Side-Chain Substitutions in a Minibinder for a Methanosarcina Oxidoreductase

The target was a putative thiol:disulfide oxidoreductase involved in cytochrome c-type biogenesis, from Methanosarcina.

Target sequence: MVEVTDLSQIDEALDKGPVVLKLGSKRCIPCQEQEEILTEILPIYQDKASIMLIDVNEYPEFASTFGVRVIPDTCVITVIEDGKYIYMRQDGTESSERANARFLGVVDKATLSETLGKAIEDRNHGE

Starting binder sequence: NREREELERRLKELEKELEEFFSRRFDKNGFSDLNKERNKRIYASSIIEILRKGEGEEYVEDFEPFLPDDEREEFRRIVEKIKKVVKELAQ

This is the structural model for those sequences.
């Protein structure tokens, strides 16, 4: 998993595939639970997608940029289109509005895997 | 024993109070009904566990900046009640 220290790292990762972006903190117990779930997903998808972490205490400006109000806050970014992140929802629909697609709190492995799998399929067909 | 049991019962009541606080907050932030029920328990039990150990007060402080002023005051009141019970349990 990649710790984000510069937002351009997200764009660079998106060149290679979808990104799972989690915003949280090191001390937050629900955030630690979410990170354990992401660690279980990582080996399944590591060649097809990136899992990236933002620490909101180290980079509060990044939390502000993404409009974070509850941590952990997790989203699946499929691709960049016209300078905008395109987010995948669990039901397979997409949105350019992060607030419509982000998952708040601890989200189970099945939900994240289903959403990420759909983002990977969408990328493959769009090529 | 009876005194300790009563204090433990009070901690359970305070944990439920935290669950209700988080339930209302999650409603305001668009949690699904299923996700809300799971997360309110996770958030509440995590705070109880941290405060029982007397470690990780920073976790509680990290949470407060994400709360509007009125919610922050309510959260602090609940946390202070928990701290008092934990202090009594430690005696």
């Amino acid at each position: 998993m990649v710790e984000v220290t510069d937002l351009s790292q997200i764009d660079e990762a998106l060149d290679k595939g979808p990104v799972v972006l989690k915003l949280g903190s090191k001390r937050c117990i629900p955030c630690q639970e979410q990170e354990e779930i992401l660690t279980e997903i990582l080996p399944i998808y590591q060649d097809k997608a990136s899992i990236m972490l933002i620490d909101v205490n180290e980079y509060p400006e990044f939390a502000s940029t993404f409009g974070v109000r509850v941590i952990p806050d997790t989203c699946v970014i499929t691709v960049i289109e016209d300078g905008k992140y395109i987010y995948m929802r669990q039901d397979g629909t997409e949105s350019s509005e992060r607030a419509n697609a982000r998952f708040l709190g601890v989200v189970d492995k099945a939900t994240l895997s289903e959403t990420l799998g759909k983002a990977i399929e969408d990328r493959n067909h769009g090529e | 024993n009876r005194e300790r049991e009563e204090l433990e019962r009070r901690l359970k009541e305070l944990e439920k109070e935290l669950e209700e606080f988080f339930s209302r907050r999650f409603d305001k932030n668009g949690f699904s009904d299923l996700n809300k029920e799971r997360n309110k328990r996770i958030y509440a039990s995590s705070i109880i566990e941290i405060l029982r150990k007397g470690e990780g007060e920073e976790y509680v402080e990290d949470f407060e900046p994400f709360l509007p002023d009125d919610e922050r005051e309510e959260f602090r009141r609940i946390v202070e009640k928990i701290k008092k019970v934990v202090k009594e349990l430690a005696q």

All structures here were modeled, so every effect on binding should be read as a prediction, not a measurement.

The first round tested N29D+F31Y+D62E. In the binder, Asn29 grazed target Arg69, Val70 and Leu104, Phe31 rested on target Leu104 and Gly105, and Asp62 formed a salt bridge with target Arg27 and a hydrogen bond with target Asn57. The variant was inferior by the score. It could not be placed reliably on the target, and no single substitution could be blamed.

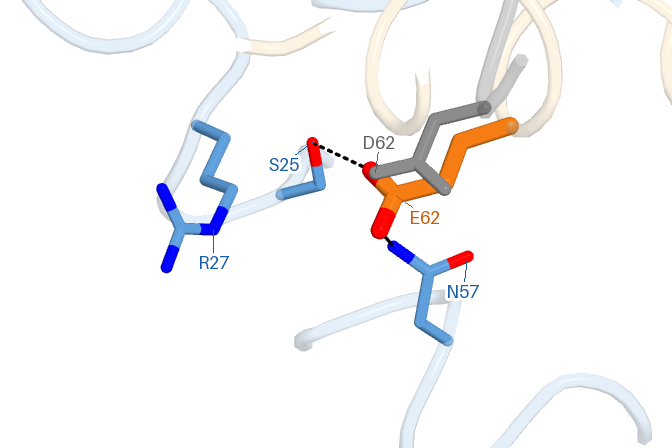
D62E near target Ser25, Arg27 and Asn57, with the old side chain in gray, the new one in orange and target residues in blue. In every panel, a dashed line is a polar contact in that particular model; the text counts only contacts that most of the models share.

Round 2 applied F31W+I42T+Y59H to the starting sequence. Besides Phe31, this altered binder Ile42, which lay against target Pro30 and Val106, and binder Tyr59, which covered target Arg27, Cys28 and Pro30. The combination was predicted to be damaging. Again no dependable complex emerged, perhaps because three packing residues had changed shape at once.

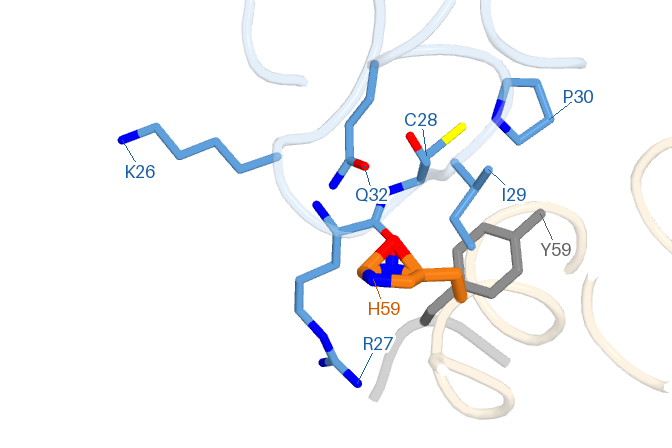
Y59H beside the target segment from Lys26 to Pro30.

Round 3 introduced E55Y at a binder loop position with no lasting target contact. By the score, the variant was far superior, and it became the parent sequence. Tyr55 only brushed target Ile29, while binder Asp62 gained packing on target Arg27, binder Phe63 reached target Pro30, and binder Tyr43 left target Gly105. An uncharged ring may suit the neighborhood of an isoleucine better than a carboxylate, but so faint a contact did not explain so large a gain.

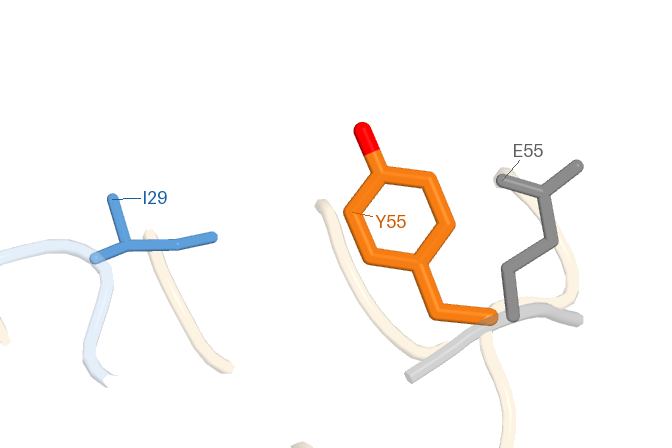
E55Y with target Ile29.

In round 4, the substitutions were Y43V+E58D+Y59R. Binder Tyr43 had packed against target Pro30 and hydrogen-bonded to the backbone of target Ile71, while binder Glu58 and Tyr59 both leaned on target Arg27. The set was predicted to be severely damaging, and its position on the target was uncertain. Valine cannot supply tyrosine's hydroxyl, and a second arginine might repel target Arg27, but these possibilities were not separated.

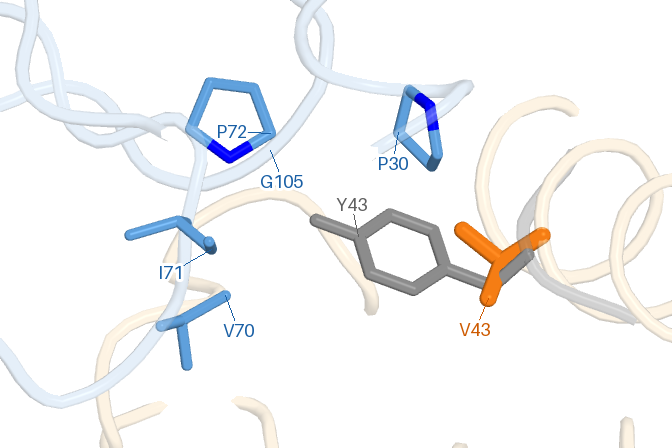
Y43V laid onto the parent's pose, with target Pro30, Val70 and Ile71.

Round 5 tested F66G alone. This binder loop phenylalanine had nestled among target Val56, Ala63, Val68 and Arg69. The glycine variant proved far inferior by the score. Gly66 kept only a glancing contact with target Arg69, and binder Asn35 lost its hydrogen bond to the backbone of target Leu104. Removing the ring probably left a largely hydrophobic patch uncovered.

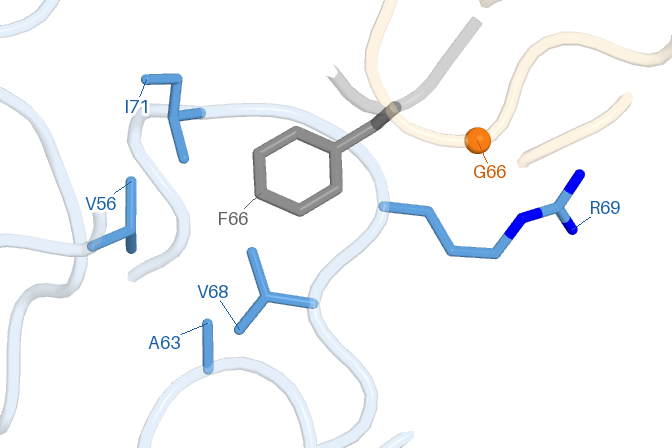
F66G with target Val56, Ala63, Val68 and Arg69.

Round 6 combined I42M+Y55F+Y59F. In the parent sequence, Ile42 touched target Pro30 and Val106, Tyr55 skimmed target Ile29, and Tyr59 lay on target Arg27. Heavy damage was predicted. With no trustworthy binding arrangement to inspect, the lost hydroxyls and the more flexible methionine all remained possible causes.

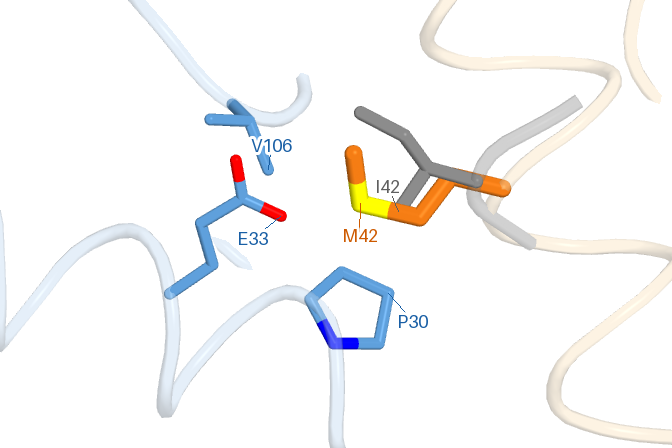
I42M with target Pro30, Glu33 and Val106.

Round 7 examined R25Q+I42L+F63H. Binder Arg25 had hydrogen-bonded to the backbone of target Arg69, Ile42 sat on target Pro30 and Val106, and Phe63 also met target Pro30. These substitutions were predicted to be advantageous and were all carried forward. Gln25 made no stable contact, but Leu42 added target Glu33 to its partners. His63 packed against target Cys28 and Pro30 and hydrogen-bonded to the backbone of target Ile29. Histidine can both pack and pair with an exposed backbone group, a plausible benefit here, although the gain belonged to the set.

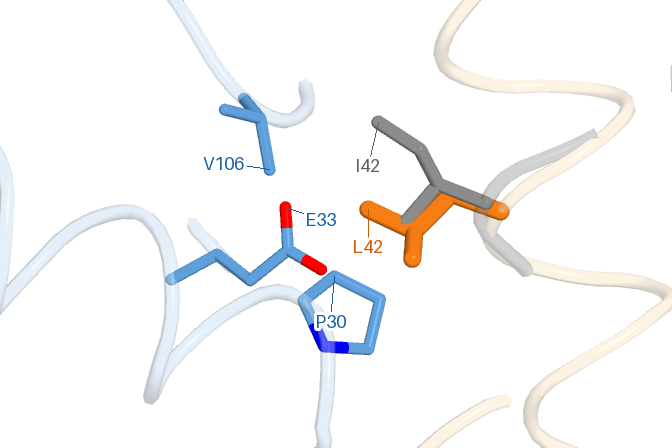
I42L with target Pro30, Glu33 and Val106.

Round 8 tried L42I+Y59D+K87D. Binder Leu42 had spanned target Pro30, Glu33 and Val106, Tyr59 adjoined target Arg27, and Lys87 had no regular partner on the target. The score placed this variant below the parent sequence. Ile42 no longer reached target Glu33, Asp59 still touched target Arg27, and Asp87 remained unengaged. Binder Glu58 gained a salt bridge to target Arg27, which may have been too little to offset poorer packing.

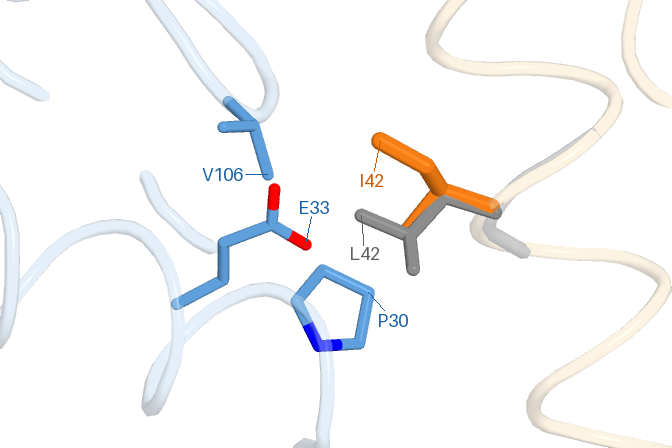
L42I with target Pro30, Glu33 and Val106.

The substitutions in round 9 were R38K+P65F+F66G. Binder Arg38 had formed a salt bridge with target Glu33, and Pro65 touched target Val70. Phe66 by now packed only on target Arg69, with which it shared a backbone hydrogen bond. The variant was superior by the score and became the parent sequence. Lys38 merely grazed target Val106 and Asp108, and Gly66 grazed target Arg69, but Phe65 settled against target Val56, Val68, Arg69 and Ile71. The new ring apparently took over the patch once covered from position 66, which would explain why F66G was acceptable here but not in round 5.

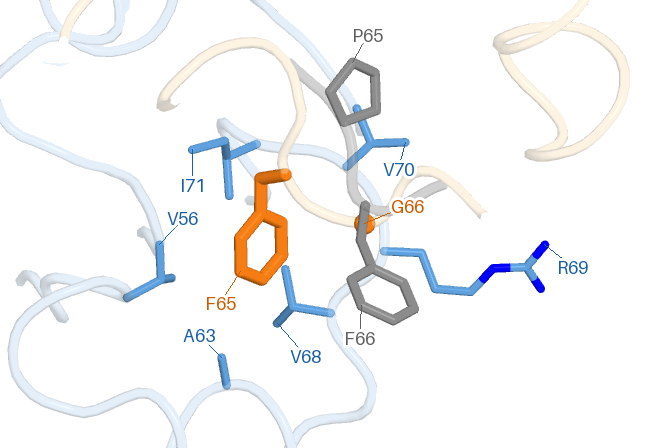
P65F+F66G, with the old binder laid onto the new pose, near target Val56, Val68, Arg69 and Ile71.

Round 10 tested Y59D+H63W+F65L. Binder Tyr59 had rested on target Arg27, His63 touched target Cys28 and bonded to the target Ile29 backbone, and Phe65 covered the patch around target Val56. The prediction was strongly damaging. Asp59 made a salt bridge with target Arg27, but Trp63 packed on target Cys28 and Pro30 without the hydrogen bond, and Leu65 retained only target Val68. The two losses probably outweighed the new charge pair.

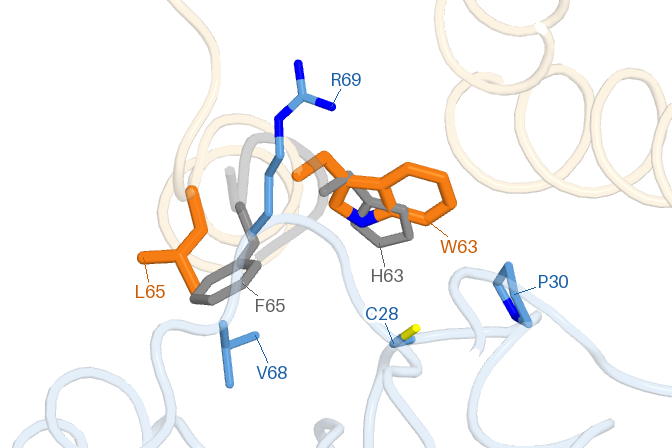
F65L+H63W, with the old binder laid onto the new pose, near target Cys28, Pro30, Val68 and Arg69.

In round 11, N39Q lengthened a residue in the binder's second helix that packed against target Gly105 and Val106 and hydrogen-bonded to the latter's backbone. Glutamine was inferior by the score. It made the same contacts, so these offered no explanation, though a longer side chain may pay more to hold one conformation.

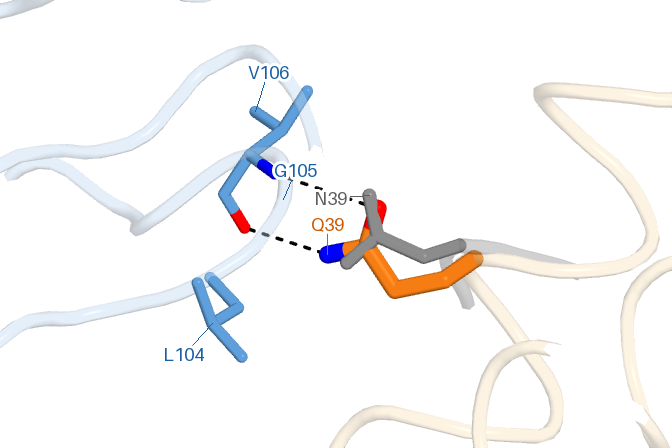
N39Q with target Leu104, Gly105 and Val106.

Round 12 isolated H63W, replacing the binder histidine that engaged target Cys28 and the target Ile29 backbone. This was predicted to be highly damaging. Trp63 touched only target Pro30, and neighboring binder Asp62 lost both its packing on target Cys28 and its hydrogen bond to the target Arg27 backbone. The larger ring seemed unable to reproduce histidine's polar fit.

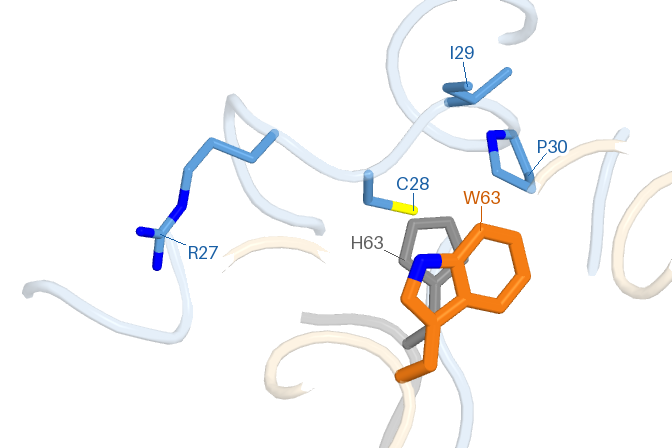
H63W with target Arg27, Cys28, Ile29 and Pro30.

Round 13 made N29L in the binder's first helix, where the asparagine hydrogen-bonded to target Arg69 and touched target Val70. Leucine was predicted to be tolerated, with no clear gain, and was not kept. It packed against both target residues, while binder Asp62 lost its bond to the target Arg27 backbone. Nonpolar contact may have roughly compensated for the lost hydrogen bonding.

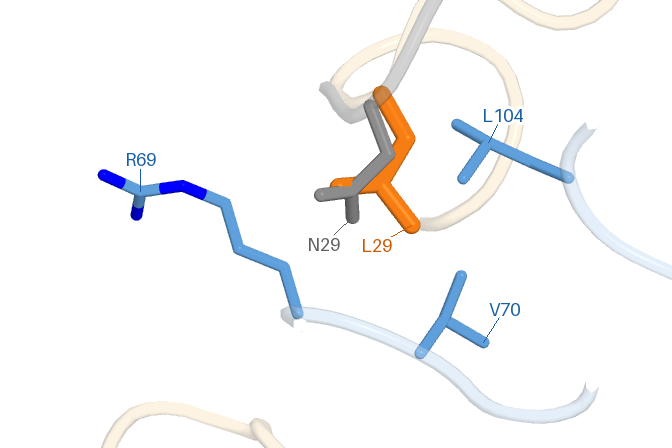
N29L with target Arg69, Val70 and Leu104.

Round 14 tested F65L by itself, at the binder ring lying on target Val56, Val68, Arg69 and Ile71. By the score, leucine was inferior. It made only light contacts with the patch, and binder Asn35 and Asp62 lost hydrogen bonds to the target backbone, although binder Lys38 gained a salt bridge with target Glu33. The patch appeared to need the breadth of a ring as well as hydrophobicity.

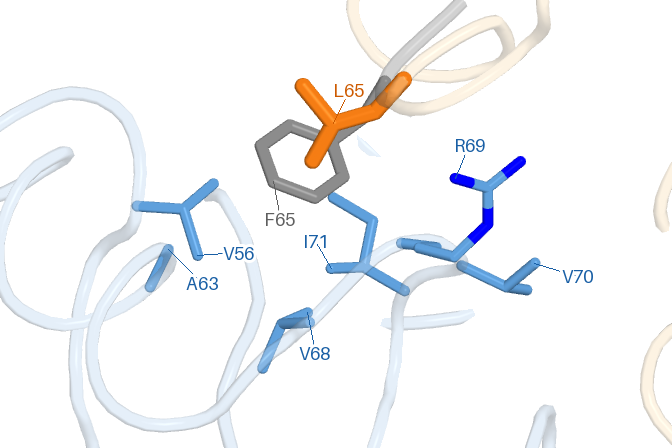
F65L with target Val56, Val68, Arg69 and Ile71.

Round 15 combined N39Q+R41K+H63W. Binder Asn39 had engaged target Gly105 and Val106, Arg41 had no persistent contact, and His63 held target Cys28 and Ile29. The result was far inferior by the score. Gln39 preserved the old contacts and Lys41 made none, while Trp63 again met only target Pro30. Since H63W alone had been so costly, it was probably the main cause.

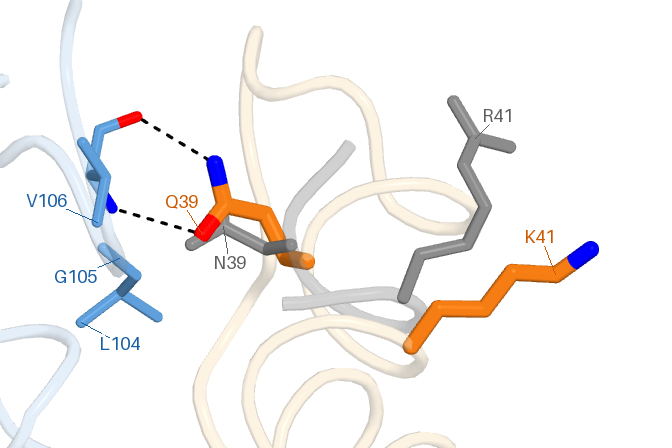
N39Q+R41K with target Leu104, Gly105 and Val106.

In round 16, D62W replaced a binder aspartate that hydrogen-bonded to target Ser25, Asn57 and the Arg27 backbone, and packed on target Arg27 and Cys28. The substitution was predicted to be very damaging. Trp62 extended its packing to target Pro30 and Ile71 but lost the bonds to target Ser25 and Asn57, and binder His63 lost its hold on target Cys28 and Ile29. Added bulk apparently could not replace a compact polar network.

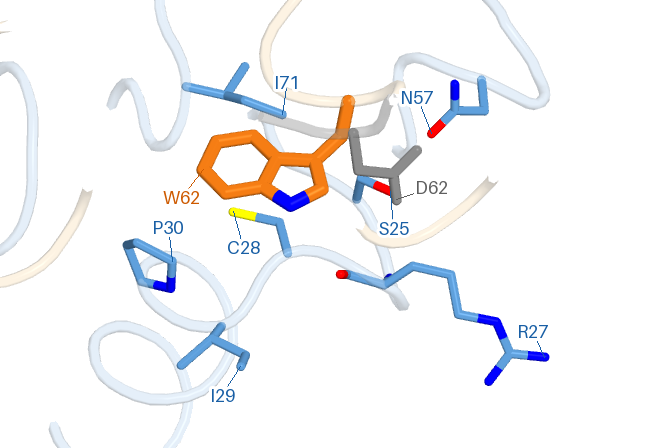
D62W with target Ser25, Arg27, Cys28, Pro30, Asn57 and Ile71.

Round 17 tested E5K at a first-helix binder position with no consistent target contact. The charge reversal was predicted to be tolerated, leaving the score essentially unchanged, and was not adopted. Lys5 was likewise out of contact, as expected for a site away from the interface.

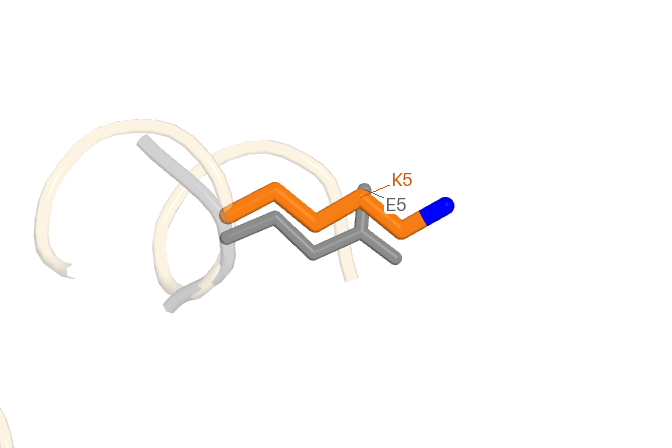
E5K, with no target residue close enough to be drawn.

The best design was therefore the parent sequence from round 9, carrying R25Q+R38K+I42L+E55Y+F63H+P65F+F66G. It was far superior to the starting binder by the score, and its interface was predicted with confidence.

Final binder sequence: NREREELERRLKELEKELEEFFSRQFDKNGFSDLNKEKNKRLYASSIIEILRKGYGEEYVEDHEFGLPDDEREEFRRIVEKIKKVVKELAQ

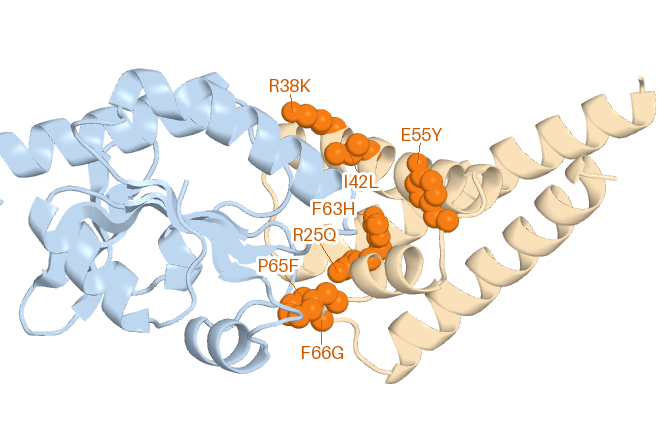
The whole final complex, with the target in pale blue, the binder in pale orange and side chains that differ from the start as orange spheres.

For this target, the predictions favored compact polar residues along the segment from target Ser25 to Ile29, namely binder Asp62 and His63, and a phenylalanine over the patch around target Val56 and Val68, best supplied from binder position 65. They also favored the short amide of binder Asn39 at the target Val106 backbone, and binder Tyr55 over glutamate near target Ile29. Binder Phe31, Leu42 and Tyr43 completed the core interface, providing nonpolar cover for target Leu104, Val106 and Pro30 and a hydrogen bond to the target Ile71 backbone, while binder Tyr59 flanked target Arg27. These four were only changed in combinations, so their individual requirements were less certain. Binder positions 5 and 29 each accepted a different chemistry. The predictions argued against tryptophan at binder position 62 or 63, a longer amide at 39, and leaving the target's Val56 patch without an aromatic ring.